Researcher: The target is the lipopolysaccharide transport protein LptA from Rhodobacterales: MYQFLRALCLAAVFALPAVAQQANIRFGGLQQDSSLPVEVTSDSLSVDQGSGAAVFTGNVMAKQGDMRLTAENIRVEYTSDGDGIDRLIATGNVTLVSPTDAAEASEAVYTIASGTVVMTGDVLLTQGRAAISGQELTVNLQDGTGTMTGGVKTVFQPGEAP

The starting nanobody, numbered sequentially along its chain, is: EVQLVESGGGVVQPGRSLRLSCAASGFTISSYSMHWVRQAPGKGLEWIGNIGSGGLIIYNPSLKSLVTISRDDSTNTLYLQMNSLRAEDTAIYYCARSETDRFTFDGPDFDYWGKGTLVTVSS

A model of the two together, with the target as the first chain:
Amino acid sequence: MYQFLRALCLAAVFALPAVAQQANIRFGGLQQDSSLPVEVTSDSLSVDQGSGAAVFTGNVMAKQGDMRLTAENIRVEYTSDGDGIDRLIATGNVTLVSPTDAAEASEAVYTIASGTVVMTGDVLLTQGRAAISGQELTVNLQDGTGTMTGGVKTVFQPGEAP
Amino acid sequence: EVQLVESGGGVVQPGRSLRLSCAASGFTISSYSMHWVRQAPGKGLEWIGNIGSGGLIIYNPSLKSLVTISRDDSTNTLYLQMNSLRAEDTAIYYCARSETDRFTFDGPDFDYWGKGTLVTVSS
């Protein structure tokens, strides 16, 4: 008798999470040529003694085409052979902005070669009057698409604040 | 033979803009980290910024609103655009090459330098 109740509860649990995990998104203003220069500005620049990585601190902005990635800190990671830049790792009040879209998160990782930005930690995406929240947003800058996962919730606002 | 030749220097009035060029020969500039560095009279070298082999542009934070770095791969030329020039921007401006996009705390990691071009900001 107790075994049938446990089995029934487990079956119900497995059915629910798979349905609510993902939203597919099209960005109007984040599509760009990922080979465009990425410019980074900040209040200060230092070099990590252990890795030789550049670390940007204070009002940090990485700009590529119409895309703006802002954070309190951006760290550069290099390819294993040291020939080039592999990733930009942004932390602290991260925003990813275009003329038509805005996203906020705790962290973002921009992998330059693939044109991919992964935003994590209480992600909020705003497109016009819609807001989409979740735990992880993956943005493909090459085709202007993305995927939100992790407790995805969508809210529409009617056009005025009370 | 690797060569870097800066041009576009001269006397310019305060508040004006100036674009410097660095013509590279003997190598492809998009395969290297290309840098701008300047030296004001009686001062040490000041790093302005770079463009890496993958196209990442990094500026000295003290100069971030004053300069723009670009390159033209079809002409193998590095550029420095300077705006709102001030008397303290008077310096010899150099372009330099590095084999790596990495920064080091031990000082510059440049294997080739240009001869420099003088910019004088004077009323």
């Amino acid at each position: 008798m107790y075994q049938f109740l446990r089995a029934l509860c487990l079956a119900a649990v497995f059915a629910l999470p798979a349905v609510a995990q993902q939203a597919n998104i099209r960005f109007g203003g984040l599509q760009q040529d990922s080979s465009l220069p990425v410019e980074v500005t900040s209040d200060s620049l230092s070099v990590d003694q252990g890795s030789g990585a550049a670390v940007f601190t204070g009002n940090v902005m990485a700009k590529q085409g119409d895309m703006r990635l802002t954070a309190e800190n951006i760290r550069v990671e290099y390819t294993s052979d040291g020939d080039g830049i592999d990733r930009l790792i942004a932390t602290g009040n991260v925003t990813l902005v275009s003329p038509t879209d805005a996203a906020e998160a705790s962290e973002a990782v921009y992998t330059i070669a693939s044109g991919t930005v992964v935003m994590t930690g209480d992600v909020l995406l705003t497109q016009g009057r819609a807001a989409i929240s979740g735990q992880e947003l993956t943005v493909n800058l090459q085709d202007g698409t993305g995927t939100m996962t992790g407790g995805v919730k969508t809210v529409f606002q009617p056009g005025e604040a009370p | 033979e690797v060569q870097l030749v800066e041009s576009g220097g001269g006397v310019v009035q305060p508040g004006r803009s100036l674009r410097l060029s660095c013509a590279a020969s003997g190598f492809t500039i998009s395969s290297y980290s290309m840098h701008w560095v300047r030296q004001a009279p009686g001062k040490g070298l000041e790093w302005i910024g770079n463009i890496g082999s993958g196209g990442l542009i990094i500026y000295n934070p003290s100069l971030k609103s004053l300069v723009t770095i670009s390159r033209d791969d079809s002409t193998n030329t590095l550029y420095l655009q300077m705006n709102s020039l001030r008397a303290e921007d008077t310096a010899i401006y150099y372009c330099a090459r590095s084999e790596t996009d990495r920064f080091t705390f031990d000082g510059p990691d440049f294997d080739y330098w240009g001869k420099g071009t003088l910019v004088t900001v004077s009323s």

Modeller: All structures and binding effects here are model predictions, so experiments might show something different.

Researcher: The first mutant changes the binder's CDR3 with Glu99Arg, Phe105Met and Asp109Tyr. Of the old residues, only Phe105 has a steady partner, target Gln49. I'm curious whether this leaves the target bound more firmly.

Modeller: No, less firmly, by prediction. No reliable bound arrangement emerges, so contacts cannot explain the loss. The starting design remains the running best.

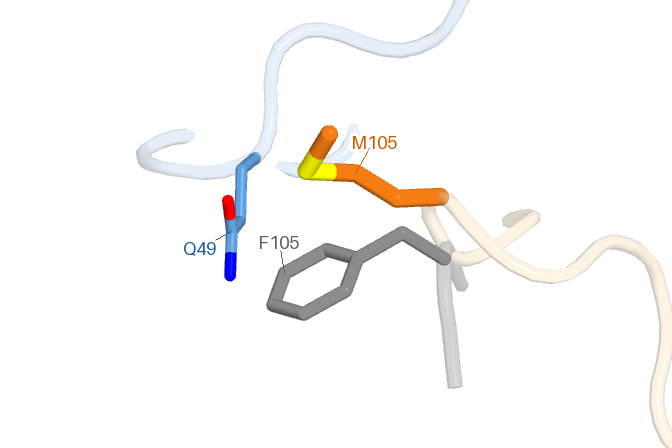
Phe105Met is shown beside target Gln49, with the old side chain gray, the new one orange and target residues blue. Each close-up shows one of several predicted models, with close polar atoms joined by dashes; the text counts only contacts that most of the models share.

Researcher: Binder Gly55 and Tyr59, in CDR2, hydrogen-bond to target Val38 and Glu39 respectively, while Phe103 in CDR3 rests on target Val47. Do Gly55Tyr, Tyr59Arg and Phe103Tyr give better affinity?

Modeller: No, poorer predicted affinity. The binder's placement is uncertain, and no single change can be blamed.

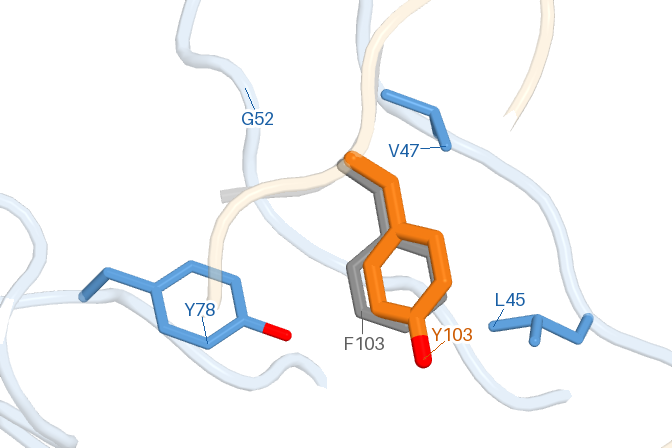
Phe103Tyr is shown with target Leu45, Val47, Gly52 and Tyr78.

Researcher: In CDR2, Leu56 lies against target Val38, Val76 and Ile85, Ile58 meets target Phe56, and Tyr59 bonds to target Glu39. Would Leu56Arg, Ile58Thr and Tyr59Trp make the binder better?

Modeller: Probably not; it looks far worse. There is no dependable structure, but putting charged and polar groups into a hydrophobic patch plausibly costs them their water without compensation.

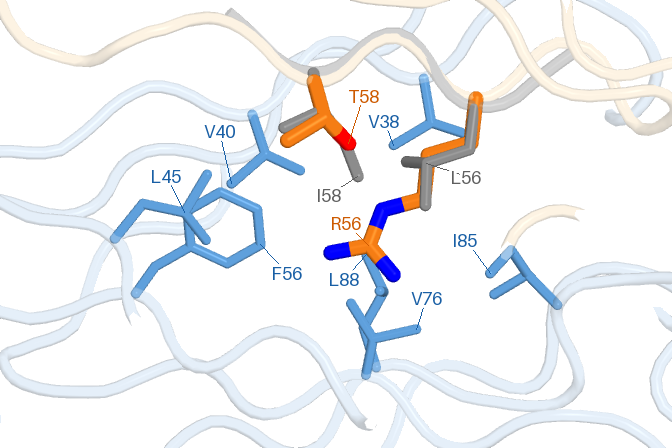
Leu56Arg and Ile58Thr are overlaid on the earlier pose, near target Val38, Phe56, Val76 and Ile85.

Researcher: Next come Leu56Ile, Phe105Ala and Gly107Pro. Leu56 occupies that patch, Phe105 touches target Gln49, and Gly107 in CDR3 has no regular partner. Is the target held more firmly?

Modeller: No, less firmly, the prediction says, with no trustworthy placement. Losing an aromatic ring or stiffening the loop could contribute.

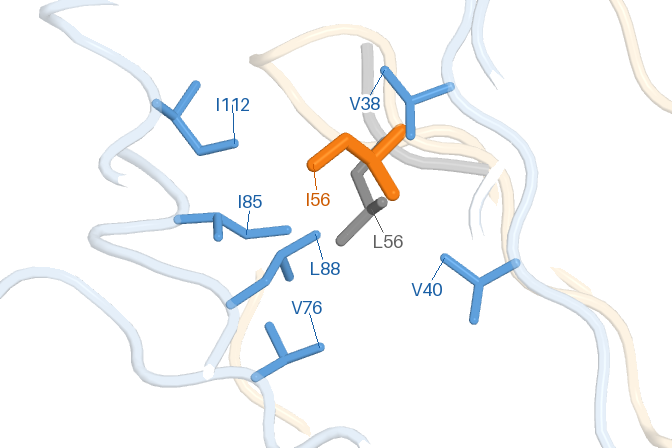
Leu56Ile is shown among target Val38, Val76 and Ile85.

Researcher: Do Leu56His and Phe105Tyr, replacing those same contacts with the patch and target Gln49, improve affinity?

Modeller: No, computed affinity is much poorer. The complex is unresolved, though both large losses so far involve a polar residue at binder position 56, suggesting it should stay hydrophobic.

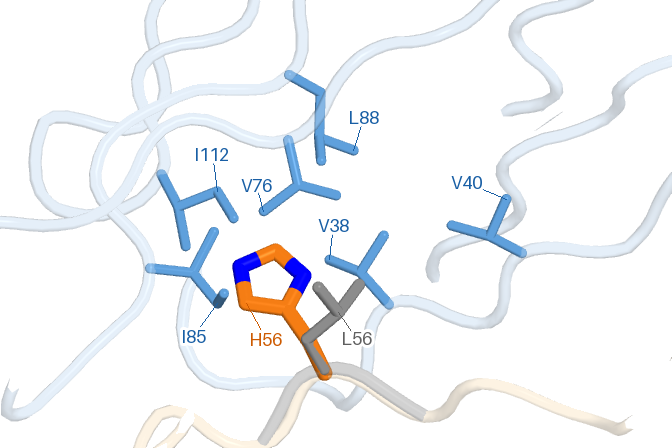
Leu56His is overlaid on the earlier pose, near target Val38, Val76 and Ile85.

Researcher: Would Leu56Val, Ile58Phe and Thr100Ser make the binder better? Leu56 sits in the patch, Ile58 meets target Phe56, and Thr100 in CDR3 makes no lasting contact.

Modeller: Probably, yes, and by a lot; this becomes the running best. Phe58 spans target Val40, Phe56, Val76 and Ile85, while Val56 touches target Val38, Ile85 and Ile112. Binder Ser100 and Asp101 hydrogen-bond to target Asp83, although binder Ser53 loses its bond there. The larger ring may fill the patch better, but the changes come together.

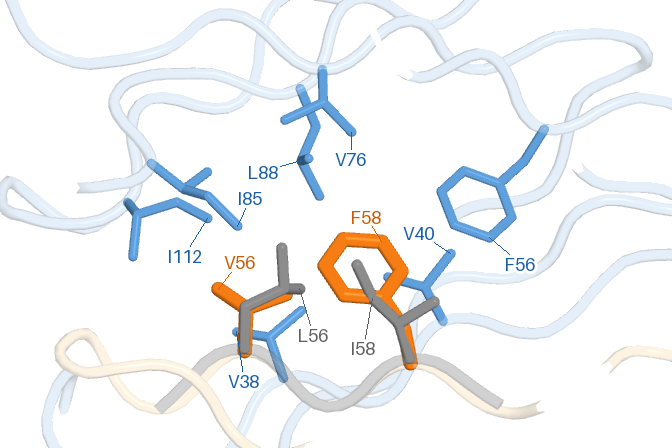
Leu56Val and Ile58Phe are shown with target Val38, Val40, Phe56, Val76, Ile85 and Ile112.

Researcher: Gly54 in CDR2 only grazes target Ile112. I'd appreciate your insight on whether Gly54Ser holds the target more firmly than the running best does.

Modeller: Yes, more firmly in the model, so it is carried forward. Serine nestles against target Ile85 and hydrogen-bonds to its backbone, probably giving an anchor that glycine cannot.

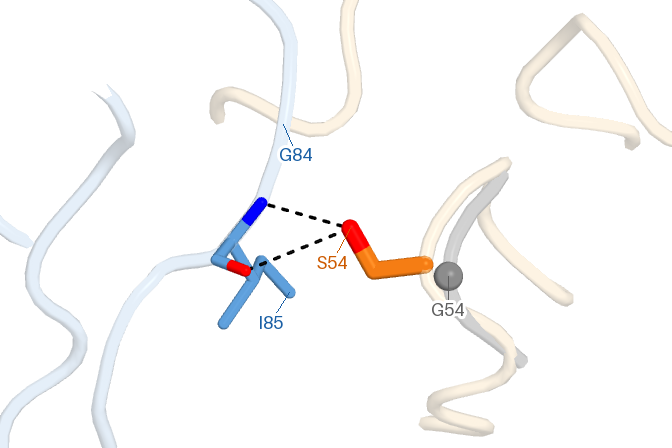
Gly54Ser is shown beside target Gly84 and Ile85.

Researcher: Gly55 pairs with the backbone of target Val38, and Pro108 in CDR3 has no steady partner. Do Gly55Leu and Pro108Ser give better affinity?

Modeller: Yes, better predicted affinity, and both are kept. Leu55 preserves the backbone bond and covers target Ser35, Leu36 and Pro37, while Ser108 stays unengaged. That added surface may explain the gain, though a freer CDR3 could also help.

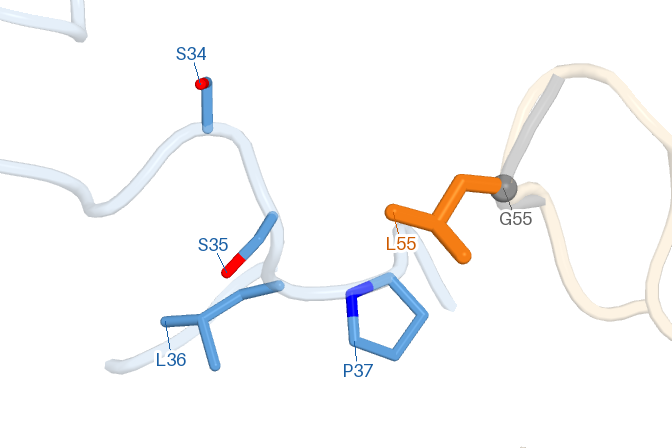
Gly55Leu is shown with target Ser34, Ser35, Leu36 and Pro37.

Researcher: Would Leu55Trp, Ile57Met and Phe105Ile improve the binder? Leu55 covers that target loop, Ile57 in CDR2 pairs with the backbone of target Val38 and Val40, and Phe105 now lies on target Leu45 and Val47.

Modeller: Probably not; it looks much worse. Trp55 and Met57 retain the old contacts, and Trp55 even adds hydrogen bonds, but Ile105 merely brushes target Val47. Losing the ring there is a plausible cause, though it is not isolated.

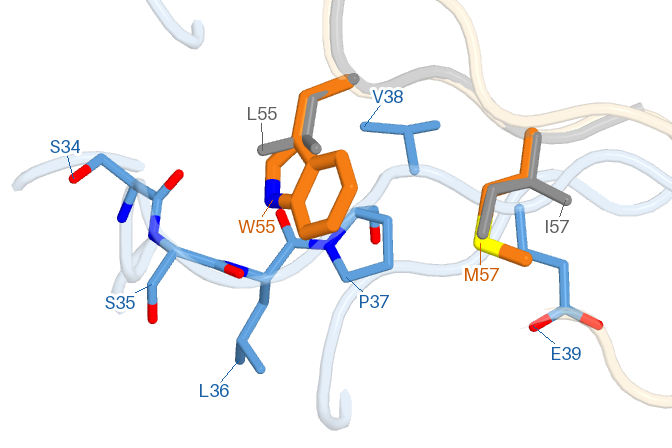
Leu55Trp and Ile57Met are shown along target Ser34 through Glu39.

Researcher: Gly107 has no stable contact with the target. Does Gly107Ser make binding firmer?

Modeller: No, it is expected to be about as firm, and the running best stands. Serine finds no partner either, which probably explains the indifference.

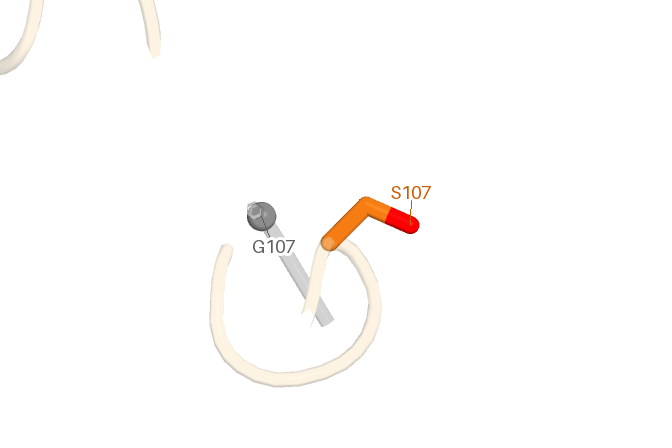
Gly107Ser is shown with no target residue near enough to draw.

Researcher: Val56 now touches target Ile85 and Ile112. Does Val56Leu give better affinity?

Modeller: No, about equal predicted affinity, so valine stays. Leucine also reaches target Val38, but binder Ser54 loses its hold on target Ile85, so gains and losses may cancel.

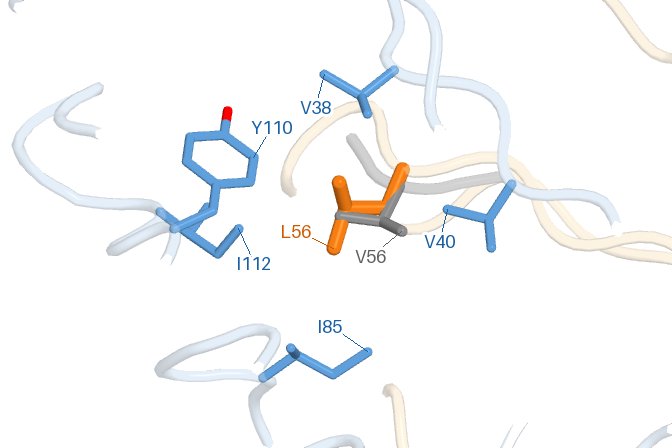
Val56Leu is shown with target Val38, Val40, Ile85, Tyr110 and Ile112.

Researcher: Ser54 and Val56 both meet target Ile85, and Ser100 bonds to the backbone of target Gly82. Would reverting them with Ser54Gly, Val56Leu and Ser100Thr help?

Modeller: Probably not; it looks unchanged and is not adopted. Gly54 loses the anchor, while Leu56 reaches target Val38 and Thr100 bonds to target Asp83. Since Val56 and Ser100 seem replaceable here, Phe58 may have driven their shared gain.

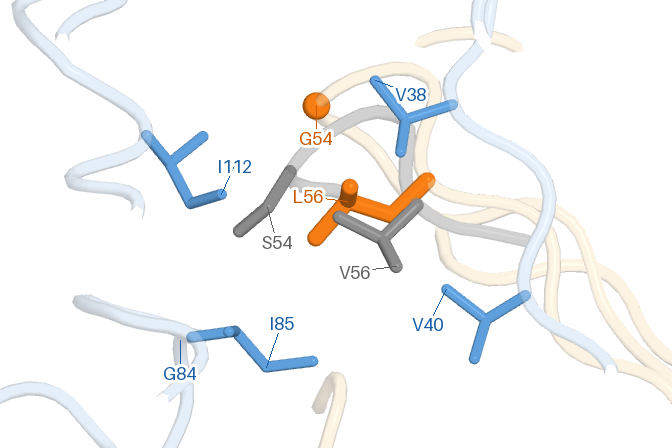
Val56Leu and Ser54Gly are shown with target Val38, Gly84, Ile85 and Ile112.

Researcher: Leu55 lies across target Ser35, Leu36 and Pro37. I'm curious whether Leu55Met leaves the target bound more firmly.

Modeller: No, about as firmly by prediction, so leucine stays. Methionine keeps only the contact with target Pro37 and the backbone bond to target Val38, which may be enough.

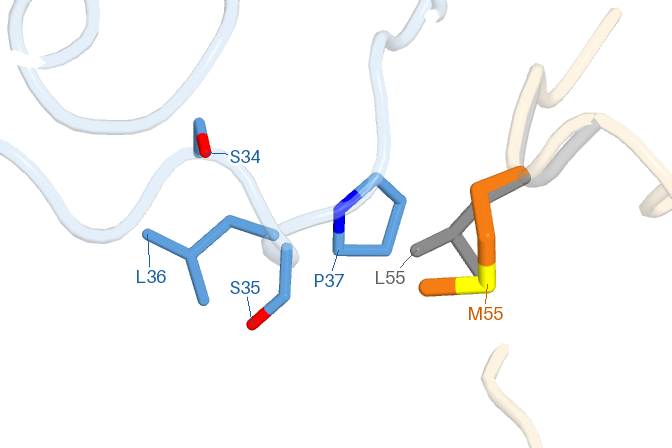
Leu55Met is shown beside target Ser34 through Pro37.

Researcher: Ser54 holds target Ile85, Leu55 covers the loop around target Pro37, and Phe58 fills the hydrophobic patch. Do Ser54Gly, Leu55Gly and Phe58Ile improve affinity?

Modeller: No, modelled affinity is far poorer, with no convincing bound structure. An earlier running best had both glycines and still settled onto the target, which again points toward Phe58 without isolating it.

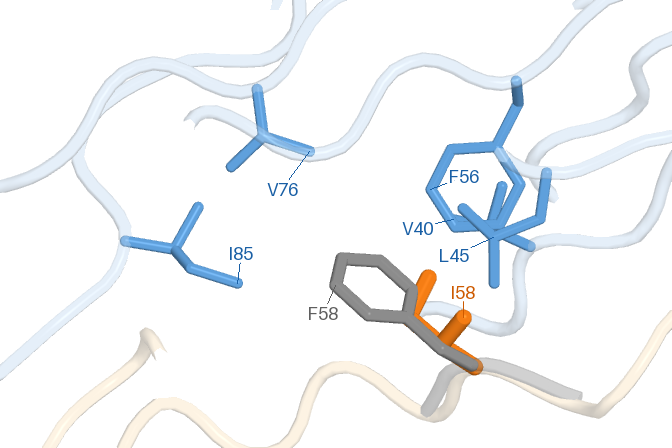
Phe58Ile is overlaid on the earlier pose, among target Val40, Leu45, Phe56, Val76 and Ile85.

Researcher: Would Ser54Phe, Glu99Lys and Asp101Thr make the binder better? Ser54 bonds to target Ile85, Glu99 skims target Asp83, and Asp101 in CDR3 lies along target Asp83 to Ile85, bonding to their backbone.

Modeller: Probably not; it looks far worse. Phe54 meets target Ile112 and Ala113, and Lys99 forms no salt bridge with target Asp83. Thr101 keeps the backbone pairing there, but neither it nor Phe54 hydrogen-bonds to target Ile85, which may be the cost.

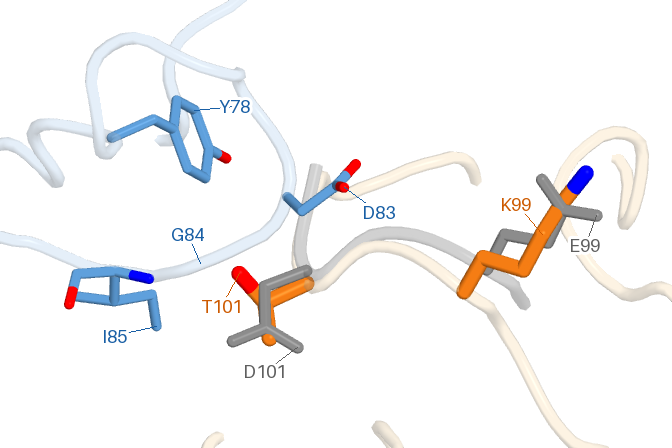
Asp101Thr and Glu99Lys are shown with target Tyr78, Asp83, Gly84 and Ile85.

Researcher: Ser33 in CDR1 and Phe103 currently lack steady contacts, and Leu55 covers target Ser35 to Pro37. Do Ser33Gly, Leu55Phe and Phe103Pro leave the target bound more firmly?

Modeller: Yes, more firmly in the prediction, making this the running best. Phe55 covers the same loop, Pro103 touches target Ala54, and Gly33 remains unengaged. Binder Tyr59 gains a backbone bond to target Val40. A flat ring and a stiffer CDR3 might both help, but their effects cannot be separated.

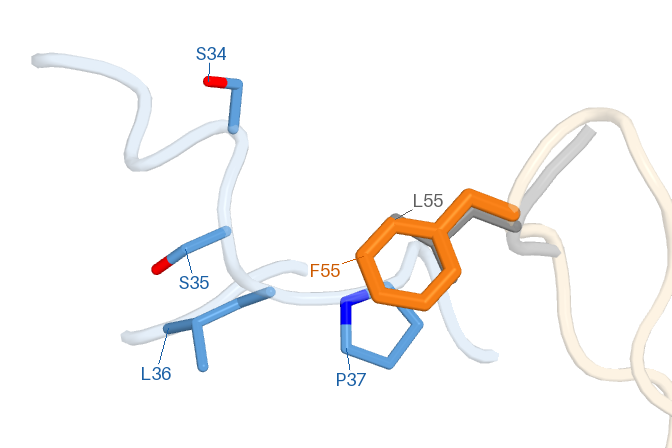
Leu55Phe is shown with target Ser34 through Pro37.

Researcher: Arg102 in CDR3 bonds to the backbones of target Ser51, Gly52 and Gly82 and leans on target Tyr78. Does Arg102Tyr give better affinity?

Modeller: No, about equal computed affinity, so arginine stays. Tyrosine loses those bonds but still meets target Tyr78, suggesting that this packing may matter more than the charge.

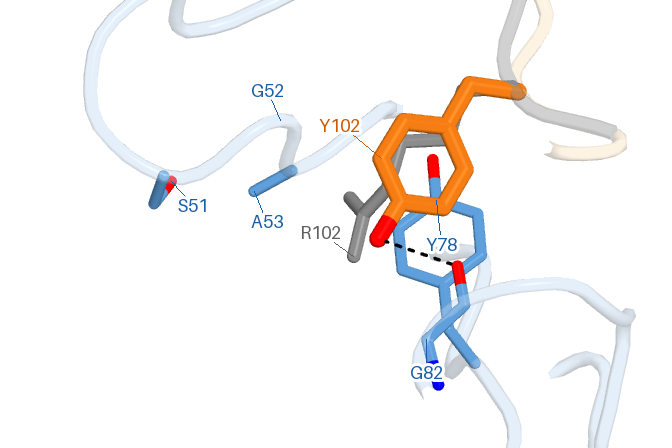
Arg102Tyr is shown with target Ser51, Gly52, Tyr78 and Gly82.

Researcher: Val56 still touches target Ile85 and Ile112. Would Val56Leu make this running best better?

Modeller: Probably not; it looks far worse. Leucine adds target Val38 and Leu88, but the hydrogen bonds from Ser54 to target Ile85 and from Tyr59 to target Glu39 disappear. This change was neutral earlier despite also dislodging Ser54, so the contacts explain the drop only partly. Perhaps this version has less room to adjust.

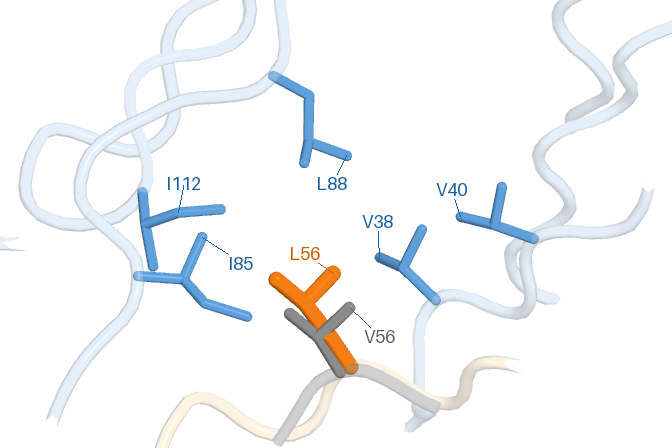
Val56Leu is shown with target Val38, Val40, Ile85, Leu88 and Ile112.

Researcher: Which design is best overall?

Modeller: The one carrying Ser33Gly, Gly54Ser, Gly55Phe, Leu56Val, Ile58Phe, Thr100Ser, Phe103Pro and Pro108Ser. It has a confidently modelled interface and is predicted to be far better than the start: EVQLVESGGGVVQPGRSLRLSCAASGFTISSYGMHWVRQAPGKGLEWIGNIGSSFVIFYNPSLKSLVTISRDDSTNTLYLQMNSLRAEDTAIYYCARSESDRPTFDGSDFDYWGKGTLVTVSS

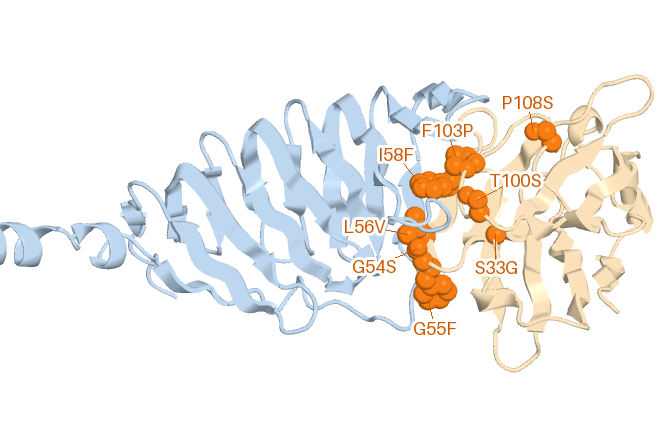
The final complex shows the target in pale blue and the binder in pale orange, with side chains that differ from the start as orange spheres.

Researcher: What does this target want from a binder?

Modeller: The predictions favor a CDR2 that pairs its backbone with target Val38 and Val40, through binder positions 55, 57 and 59, and fills the neighboring hydrophobic patch. That suggests phenylalanine at 58, compact valine at 56, and a sizeable hydrophobic residue at 55 over target Pro37. Serine at 54 can help by bonding to the backbone of target Ile85.

In CDR3, they favor keeping Asp101 against target Asp83 to Ile85 and Phe105 over target Leu45 and Val47, though neither is changed alone. Position 102 accepts arginine or tyrosine against target Tyr78. The framework contacts go untested: Trp47 and Pro61 meet target Leu45, and Lys64 forms a salt bridge with target Asp83.

The mutants that fare poorly argue against polar residues at binder position 56 and smaller side chains at 58 or 105. Even leucine at 56 is risky, since added packing can come at the expense of nearby hydrogen bonds.